The target was the epoxyqueuosine reductase QueH, from a bacterium of the candidate phyla: MIDKILIHTCCADCLIHLIEALEEEKQIGNSTKISLYFYNPNIHPKTEYMERLHAVKLVINEKYADRDIKLVVPDYKPQEYFESIVGKEKRCIGCWELRLTKTFEYAKEKGLKYVSSTLLGSHYQDKEAIEKIAKELEDNDTKLVYPLKEHDHSINRGFYKQNFCGCCYSLNEKLYDKYVKKSQS

The starting design was a 65-residue minibinder: MLEEMLEEFRRLFPSGDEEELEEFLKEFKEKVVYEIAMAETEEEFEEIVETYRKMLKLFSKELER

Predicted complex (target, then binder):
Amino acid sequence: MIDKILIHTCCADCLIHLIEALEEEKQIGNSTKISLYFYNPNIHPKTEYMERLHAVKLVINEKYADRDIKLVVPDYKPQEYFESIVGKEKRCIGCWELRLTKTFEYAKEKGLKYVSSTLLGSHYQDKEAIEKIAKELEDNDTKLVYPLKEHDHSINRGFYKQNFCGCCYSLNEKLYDKYVKKSQS
Amino acid sequence: MLEEMLEEFRRLFPSGDEEELEEFLKEFKEKVVYEIAMAETEEEFEEIVETYRKMLKLFSKELER
Repeated sequence: MIDKILIHTCCADCLIHLIEALEEEKQIGNSTKISLYFYNPNIHPKTEYMERLHAVKLVINEKYADRDIKLVVPDYKPQEYFESIVGKEKRCIGCWELRLTKTFEYAKEKGLKYVSSTLLGSHYQDKEAIEKIAKELEDNDTKLVYPLKEHDHSINRGFYKQNFCGCCYSLNEKLYDKYVKKSQS
Repeated sequence: MLEEMLEEFRRLFPSGDEEELEEFLKEFKEKVVYEIAMAETEEEFEEIVETYRKMLKLFSKELER
């Protein structure tokens, strides 16, 4: 049973699913000290970022009120997202590399041996690519933790949830589809 | 800036060919993406979305001719 874990956190619903999966597999438990790293320069606009952050705070205070959970929120700098995608064949690869790298760097800085991410519990992303990136960041002092079994992600836990990653390119595509496809249909 | 680009489209491309219109839309989309990323208030975001909607409506009409 892991005693301390750092979890990169992109949304409240994904966090709940990840914690439940890891608890079901007995990798973490009620006594596990959890640090949440809410580093998401990819969530745009700032109001969407704040909504997701607010939902994470609600999860901590309501669902996990009796748990030892610390929330770490680096400054919001969307420019770091744009820097991460320069020269990448696929923008999402750069984005995943940025967020996972920063998470592992924070873990090393704080002496936290075990690291996970809500990206590894997501049902809508390329899990194999994300897992490969995260495994390449492991070293003798930091180890990746993730669910080893399939889990049901379809259950809504009653907290703010959006069906897109949150980035400005994804949002632009949704808006384009809404205004172009609707007018053509 | 987006509003200025929208007015430029209305003025300069009523007779533009499809390639010119598509290139303009590509540039417009990149500005929209950046403006969304840097928007800090709901009002700023809503203005960006409305301007984008207007541009897409005009672009859709030009493609249908």

The site on QueH joined a stretch from His44 to Thr47, a helical patch around Phe82, and a helical face running from Cys168 to Gln184. The binder's second helix lay against target His44, Phe82, Cys168 and Tyr169, the following loop met target Lys46, and its third helix ran along target Leu175 and Tyr179.

All structures here were modeled, so every effect on binding is a prediction, not a measurement. Each candidate was made from, and compared with, the best design so far, called the baseline.

## Candidate 1: A39E+F45M+Y52L

With A39E+F45M+Y52L, computed binding went down sharply. Binder Ala39 had shared a backbone hydrogen bond with target Lys46. In the third helix, binder Phe45 had covered target Pro45 and Leu171, while binder Tyr52 had hydrogen-bonded to target Asn172. Leucine cannot make that side-chain bond, but the candidate could not be placed reliably, and no single mutation could be blamed.

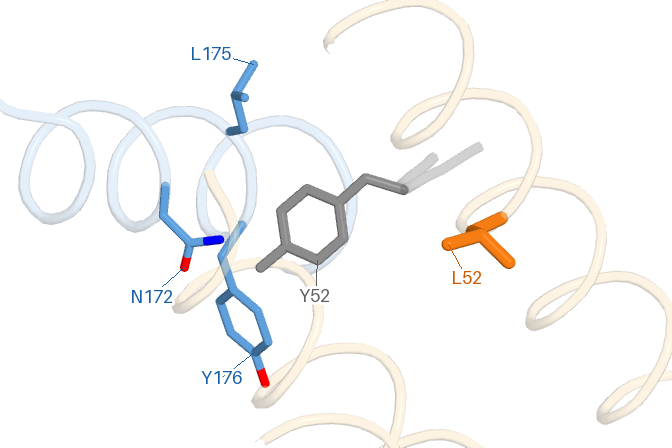
Y52L overlaid on the baseline pose, with the old side chain gray, the new one orange, and target Asn172, Leu175 and Tyr176 blue. These views use one predicted model apiece and draw its polar contacts as dashes; a bond that most other predictions lack is treated as absent in the text.

## Candidate 2: Y34W

Y34W left computed binding about level and was not kept. At this second-helix position, tyrosine and tryptophan both rested against target Phe82, suggesting that the larger ring added little to an existing aromatic contact.

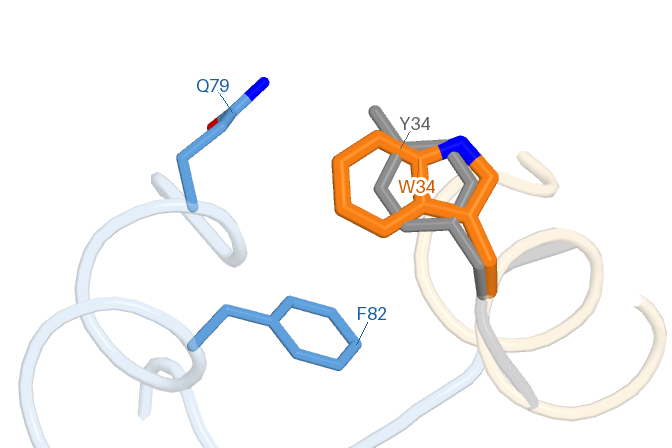
Y34W beside target Gln79 and Phe82.

## Candidate 3: L25F+A39S+E40Q

The predicted effect of L25F+A39S+E40Q was neutral, and the baseline stood. Binder Phe25 engaged target Tyr176 more fully than leucine had, and binder Gln40 formed a hydrogen bond to target Lys46. However, binder Ser39 lacked the backbone bond to that lysine, and binder Lys29 left Tyr176. Gains and losses may have canceled.

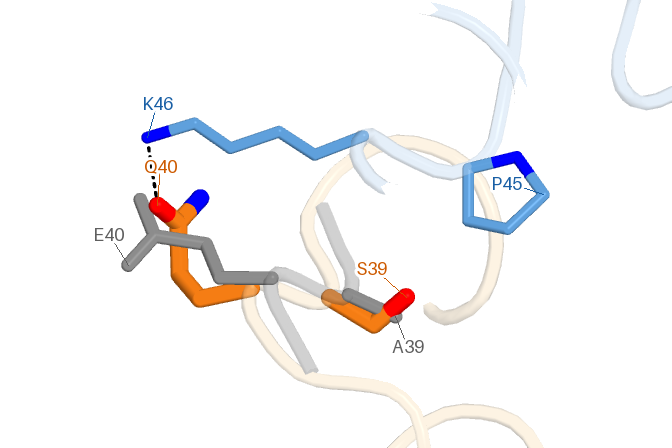
A39S+E40Q beside target Pro45 and Lys46.

## Candidate 4: A39Y

A39Y made the design much less likely to bind, by the model. No dependable bound arrangement emerged. The alanine's backbone bond had held the binder loop close to target Lys46, probably leaving too little room for an aromatic ring.

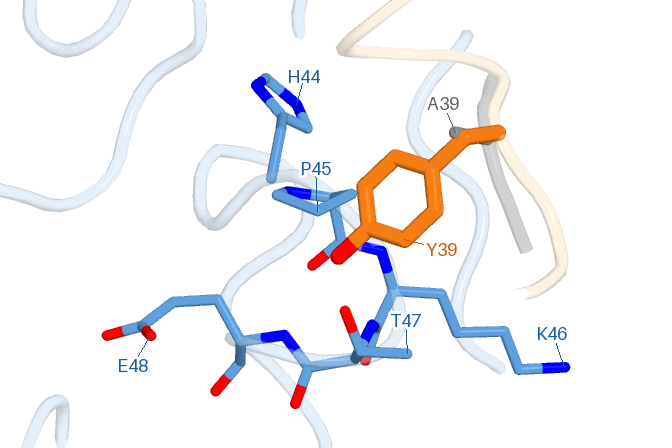
A39Y overlaid on the baseline pose, near target His44 through Glu48.

## Candidate 5: K29Q

Computed binding went up with K29Q, which became the baseline. The lysine in the binder's second helix had leaned on target Tyr176, whereas glutamine only brushed that ring and target Asn172. Binder Val49 also lost contact with target Tyr179. Removing a positive charge may have helped, but the contacts did not explain the gain.

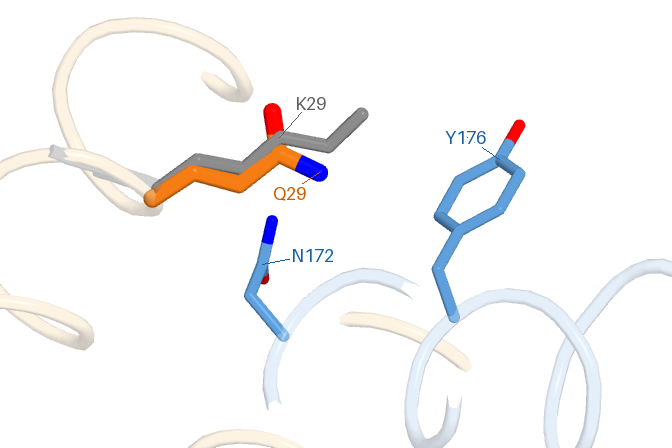
K29Q beside target Asn172 and Tyr176.

## Candidate 6: I36T+M38F+E64N

I36T+M38F+E64N had a negative predicted effect. Binder Ile36 had nestled among target His44, Cys168 and Leu171, and threonine exchanged Leu171 for target Pro45. Binder Phe38 kept methionine's partners, target Pro78, Gln79 and Phe82, while binder Asn64 grazed target Gln184. Several other contacts shifted too, leaving the cause uncertain.

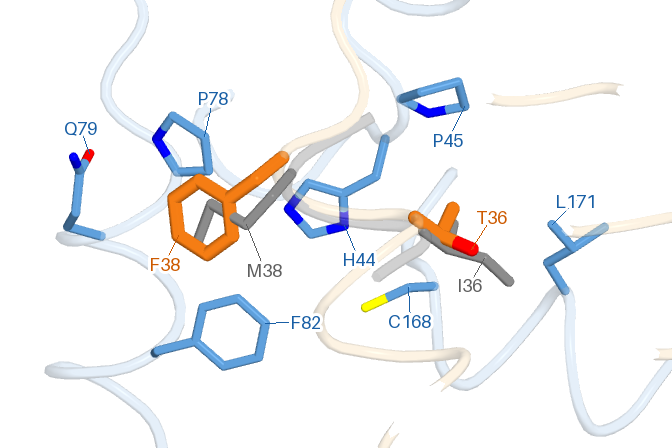
I36T+M38F among target His44, Pro78, Phe82, Cys168 and Leu171.

## Candidate 7: I36T

With I36T alone, computed binding went down. Threonine retained target Cys168 but lost His44 and Leu171. Being shorter and more polar, it apparently could not fill this largely nonpolar recess as isoleucine had, which may also account for the previous result.

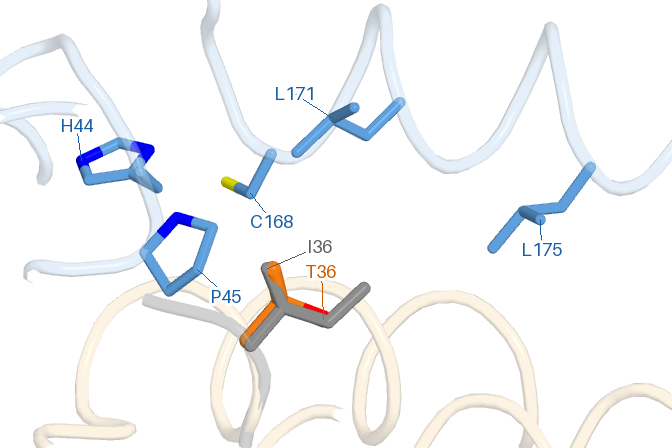
I36T facing target His44, Cys168 and Leu171.

## Candidate 8: V33A

By the model, V33A was about as likely to bind as the baseline, and it was not adopted. Alanine, in the second helix, still met target Cys168 and Tyr169 but no longer reached target Asn172. That asparagine gained a backbone hydrogen bond with binder Gln29, and its bond with binder Tyr52 moved to its own backbone. Valine's extra bulk seemed dispensable.

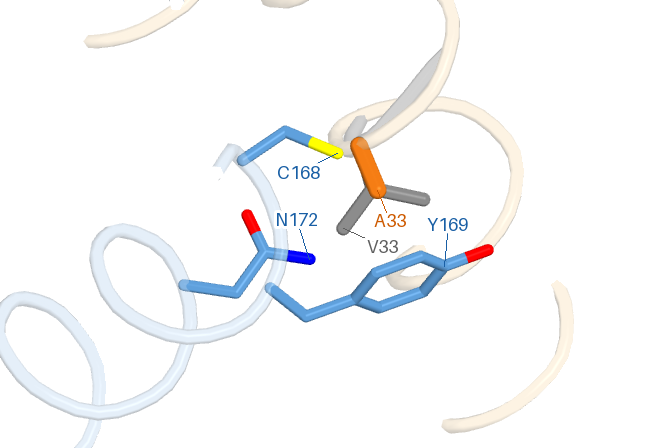
V33A beside target Cys168, Tyr169 and Asn172.

## Candidate 9: Y34R+F45Y+S60E

For Y34R+F45Y+S60E, the predicted effect was strongly negative. Yet each position kept its partners: binder Arg34 met target Phe82, binder Tyr45 met target Pro45 and Leu171, and binder Glu60 hydrogen-bonded to target Ser183. Binder Met38 lost target Gln79, which hardly explained so large a drop. Placing a charge and a hydroxyl against nonpolar surfaces may have been costly.

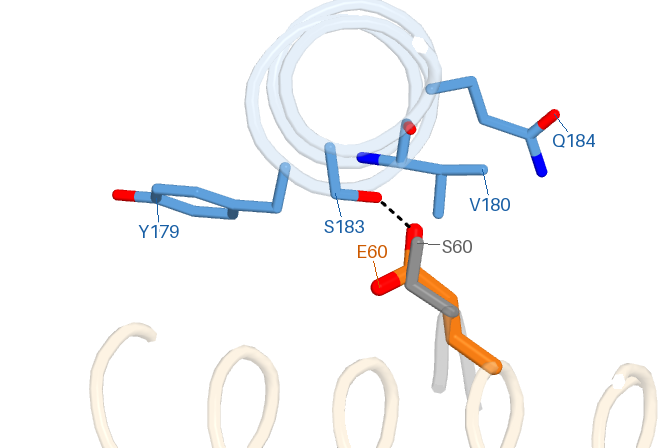
S60E near target Tyr179, Val180, Ser183 and Gln184.

## Candidate 10: V33W

V33W sent computed binding steeply down. Valine had fitted against target Cys168, Tyr169 and Asn172, but with tryptophan the binder's placement became uncertain. Since alanine had been tolerated, the likely cause was a space too tight for an indole ring.

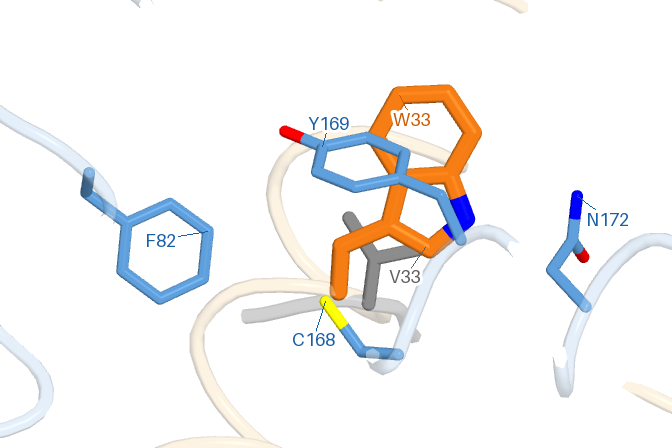
V33W among target Phe82, Cys168, Tyr169 and Asn172.

## Candidate 11: A37M+M38H+E42I

The model made A37M+M38H+E42I far less likely to bind and found no convincing complex. Binder Ala37 had been tucked among target His44, Phe82 and Cys168, where methionine may not fit. Histidine also put polarity where binder Met38 had met target Pro78 and Phe82, and isoleucine could not reproduce binder Glu42's hydrogen bond to target Thr47. These effects could not be separated.

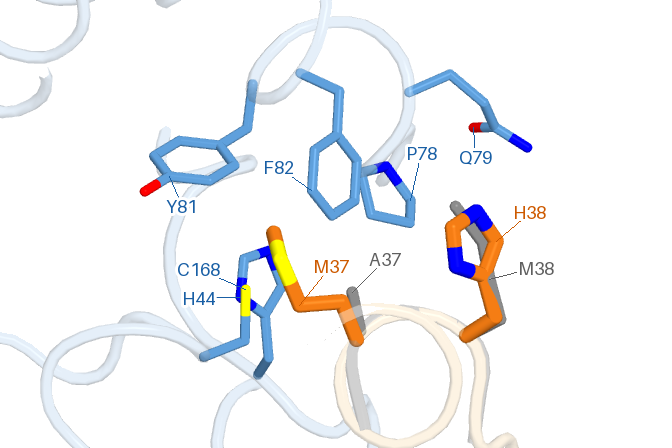
A37M+M38H overlaid on the baseline pose, near target His44, Pro78, Phe82 and Cys168.

## Candidate 12: Q29H+Y34Q+K57N

Computed binding went far down with Q29H+Y34Q+K57N. Binder His29 settled against target Tyr176, but binder Gln34 gave up tyrosine's contact with target Phe82, and binder Asn57 lost lysine's faint contacts with target Tyr179 and Ser183. Uncovering part of Phe82 was a plausible contributor, though it was not tested alone.

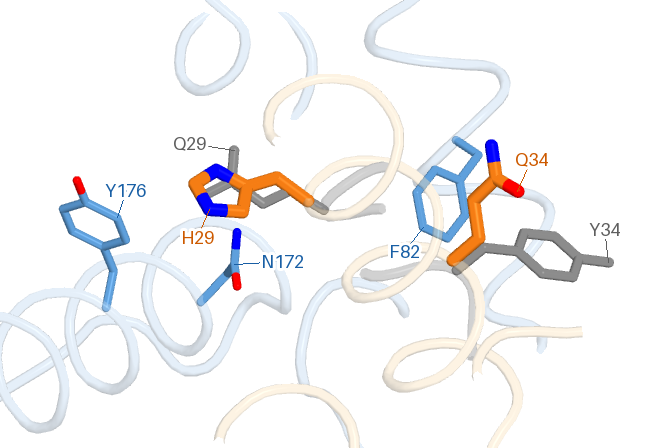
Q29H+Y34Q with target Phe82, Asn172 and Tyr176.

## Candidate 13: I36L+A39N+L56T

I36L+A39N+L56T had a large negative predicted effect. Its new contacts could not be read with confidence. Binder Leu56 had lain among target Tyr176, Tyr179 and Val180, a hydrophobic patch probably ill suited to threonine. Altered branching at binder position 36 and added bulk at loop position 39 could also have contributed.

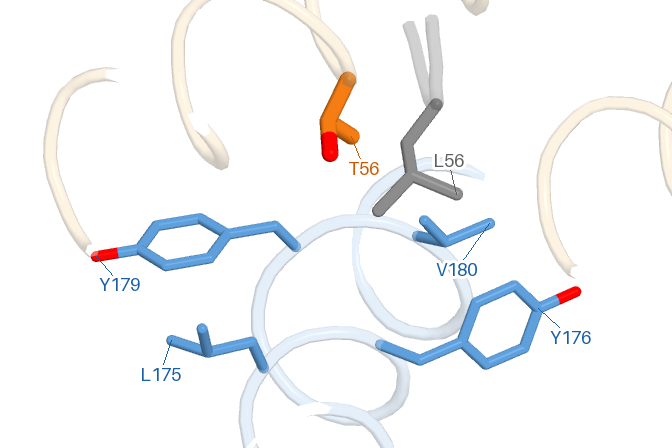
L56T among target Leu175, Tyr176, Tyr179 and Val180.

## Candidate 14: E30L+A39F+F59I

After E30L+A39F+F59I, the design was much less likely to bind, by the model, and its position on QueH was unresolved. Leucine could not supply binder Glu30's hydrogen bond to target Tyr169, while binder Phe59 had only skimmed target Tyr176. The ring at binder position 39 recalled A39Y, making loop crowding a reasonable suspect.

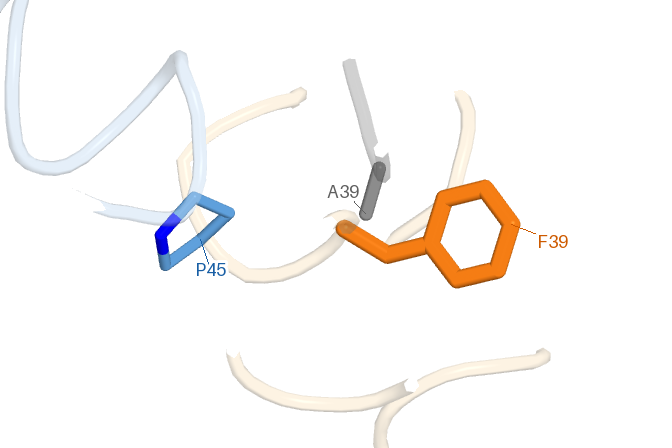
A39F overlaid on the baseline pose, beside target Pro45.

## Candidate 15: I36V+L56M+F59H

I36V+L56M+F59H brought computed binding down greatly. Binder Val36 lost target Leu171, as the similarly short threonine had. Binder Met56 kept target Val180 but lost Tyr176 and Tyr179, and binder His59 made no lasting contact. The hydrogen bonds from binder Glu30 and Tyr52 also disappeared. New contacts from binder Val49 and Tyr52 to those target tyrosines apparently did not compensate.

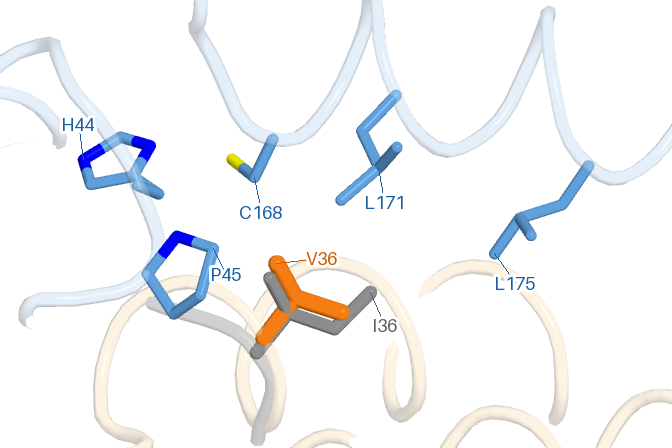
I36V facing target His44, Cys168 and Leu171.

## Candidate 16: Y34M+A37H+L56I

The predicted effect of Y34M+A37H+L56I was heavily negative, with no trustworthy bound structure. The mutations removed a ring facing target Phe82, enlarged the alanine beside target His44 and Cys168, and reshaped the side chain against target Tyr176 and Tyr179. Crowding at binder position 37 would agree with candidate 11, but neither candidate isolated it.

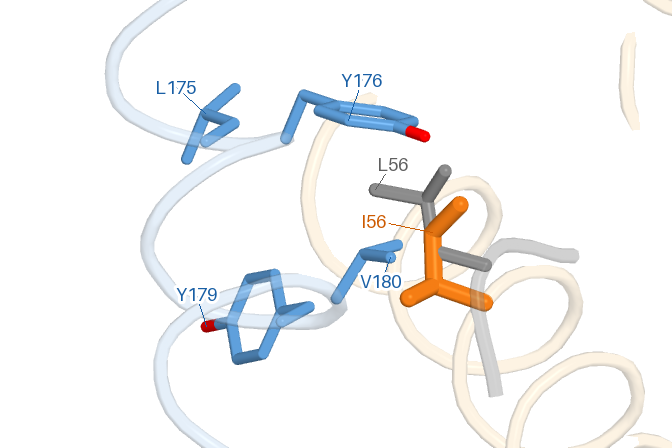
L56I overlaid on the baseline pose, among target Leu175, Tyr176, Tyr179 and Val180.

## Candidate 17: D17T+V33A+E42Q

D17T+V33A+E42Q had a positive predicted effect and became the baseline. Binder loop position 17 stayed clear of the target, binder Ala33 met target Cys168 and Tyr169, and binder Gln42 preserved the hydrogen bond to target Thr47.

Elsewhere, binder Glu30 gained a salt bridge with target Arg91, and binder Leu25 closed onto target Tyr176. Target Asn172 gained a backbone hydrogen bond with binder Gln29, while its bond with binder Tyr52 shifted to its own backbone. Because V33A alone had been neutral, the gain probably required one or both of the other mutations, each of which removed a negative charge.

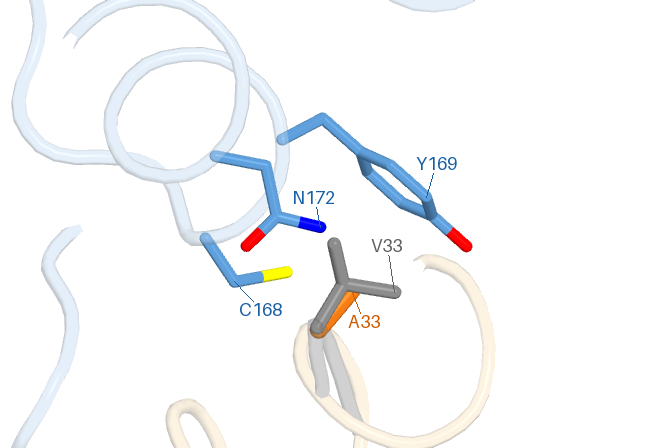
V33A against target Cys168, Tyr169 and Asn172.

## The resulting design and its site

The best design carried D17T+K29Q+V33A+E42Q and was far more likely to bind than the start, by the model: MLEEMLEEFRRLFPSGTEEELEEFLKEFQEKVAYEIAMAETQEEFEEIVETYRKMLKLFSKELER

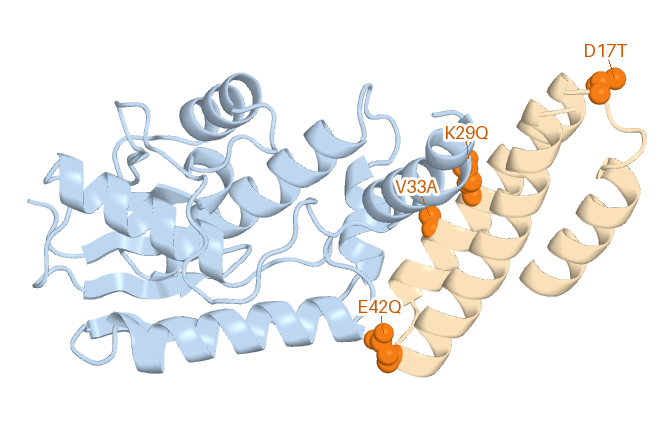
The final complex, with QueH pale blue, the binder pale orange, and the side chains of D17T+K29Q+V33A+E42Q as orange spheres.

The predictions favored a closely fitted, mostly hydrophobic face. On the second helix, binder Ile36 reached target His44, Cys168 and Leu171, while an aromatic residue at binder position 34 joined Met38 in covering target Phe82. On the third, binder Phe45, Tyr52 and Leu56 followed the target from Leu171 to Val180, although they were only ever mutated in combinations.

Small side chains were favored at close approaches: alanine or valine at binder position 33, alanine or perhaps serine at 39, and probably alanine at 37. Polar groups completed the modeled interface, with binder Glu30 meeting target Arg91 and Tyr169, and neutral binder Gln29 and Gln42 bonding to target Asn172 and Thr47. The predictions argued against bulk at binder positions 33 and 39, a shorter polar residue at 36 and, less certainly, enlarging 37 or adding polarity at 34, 45 and 56.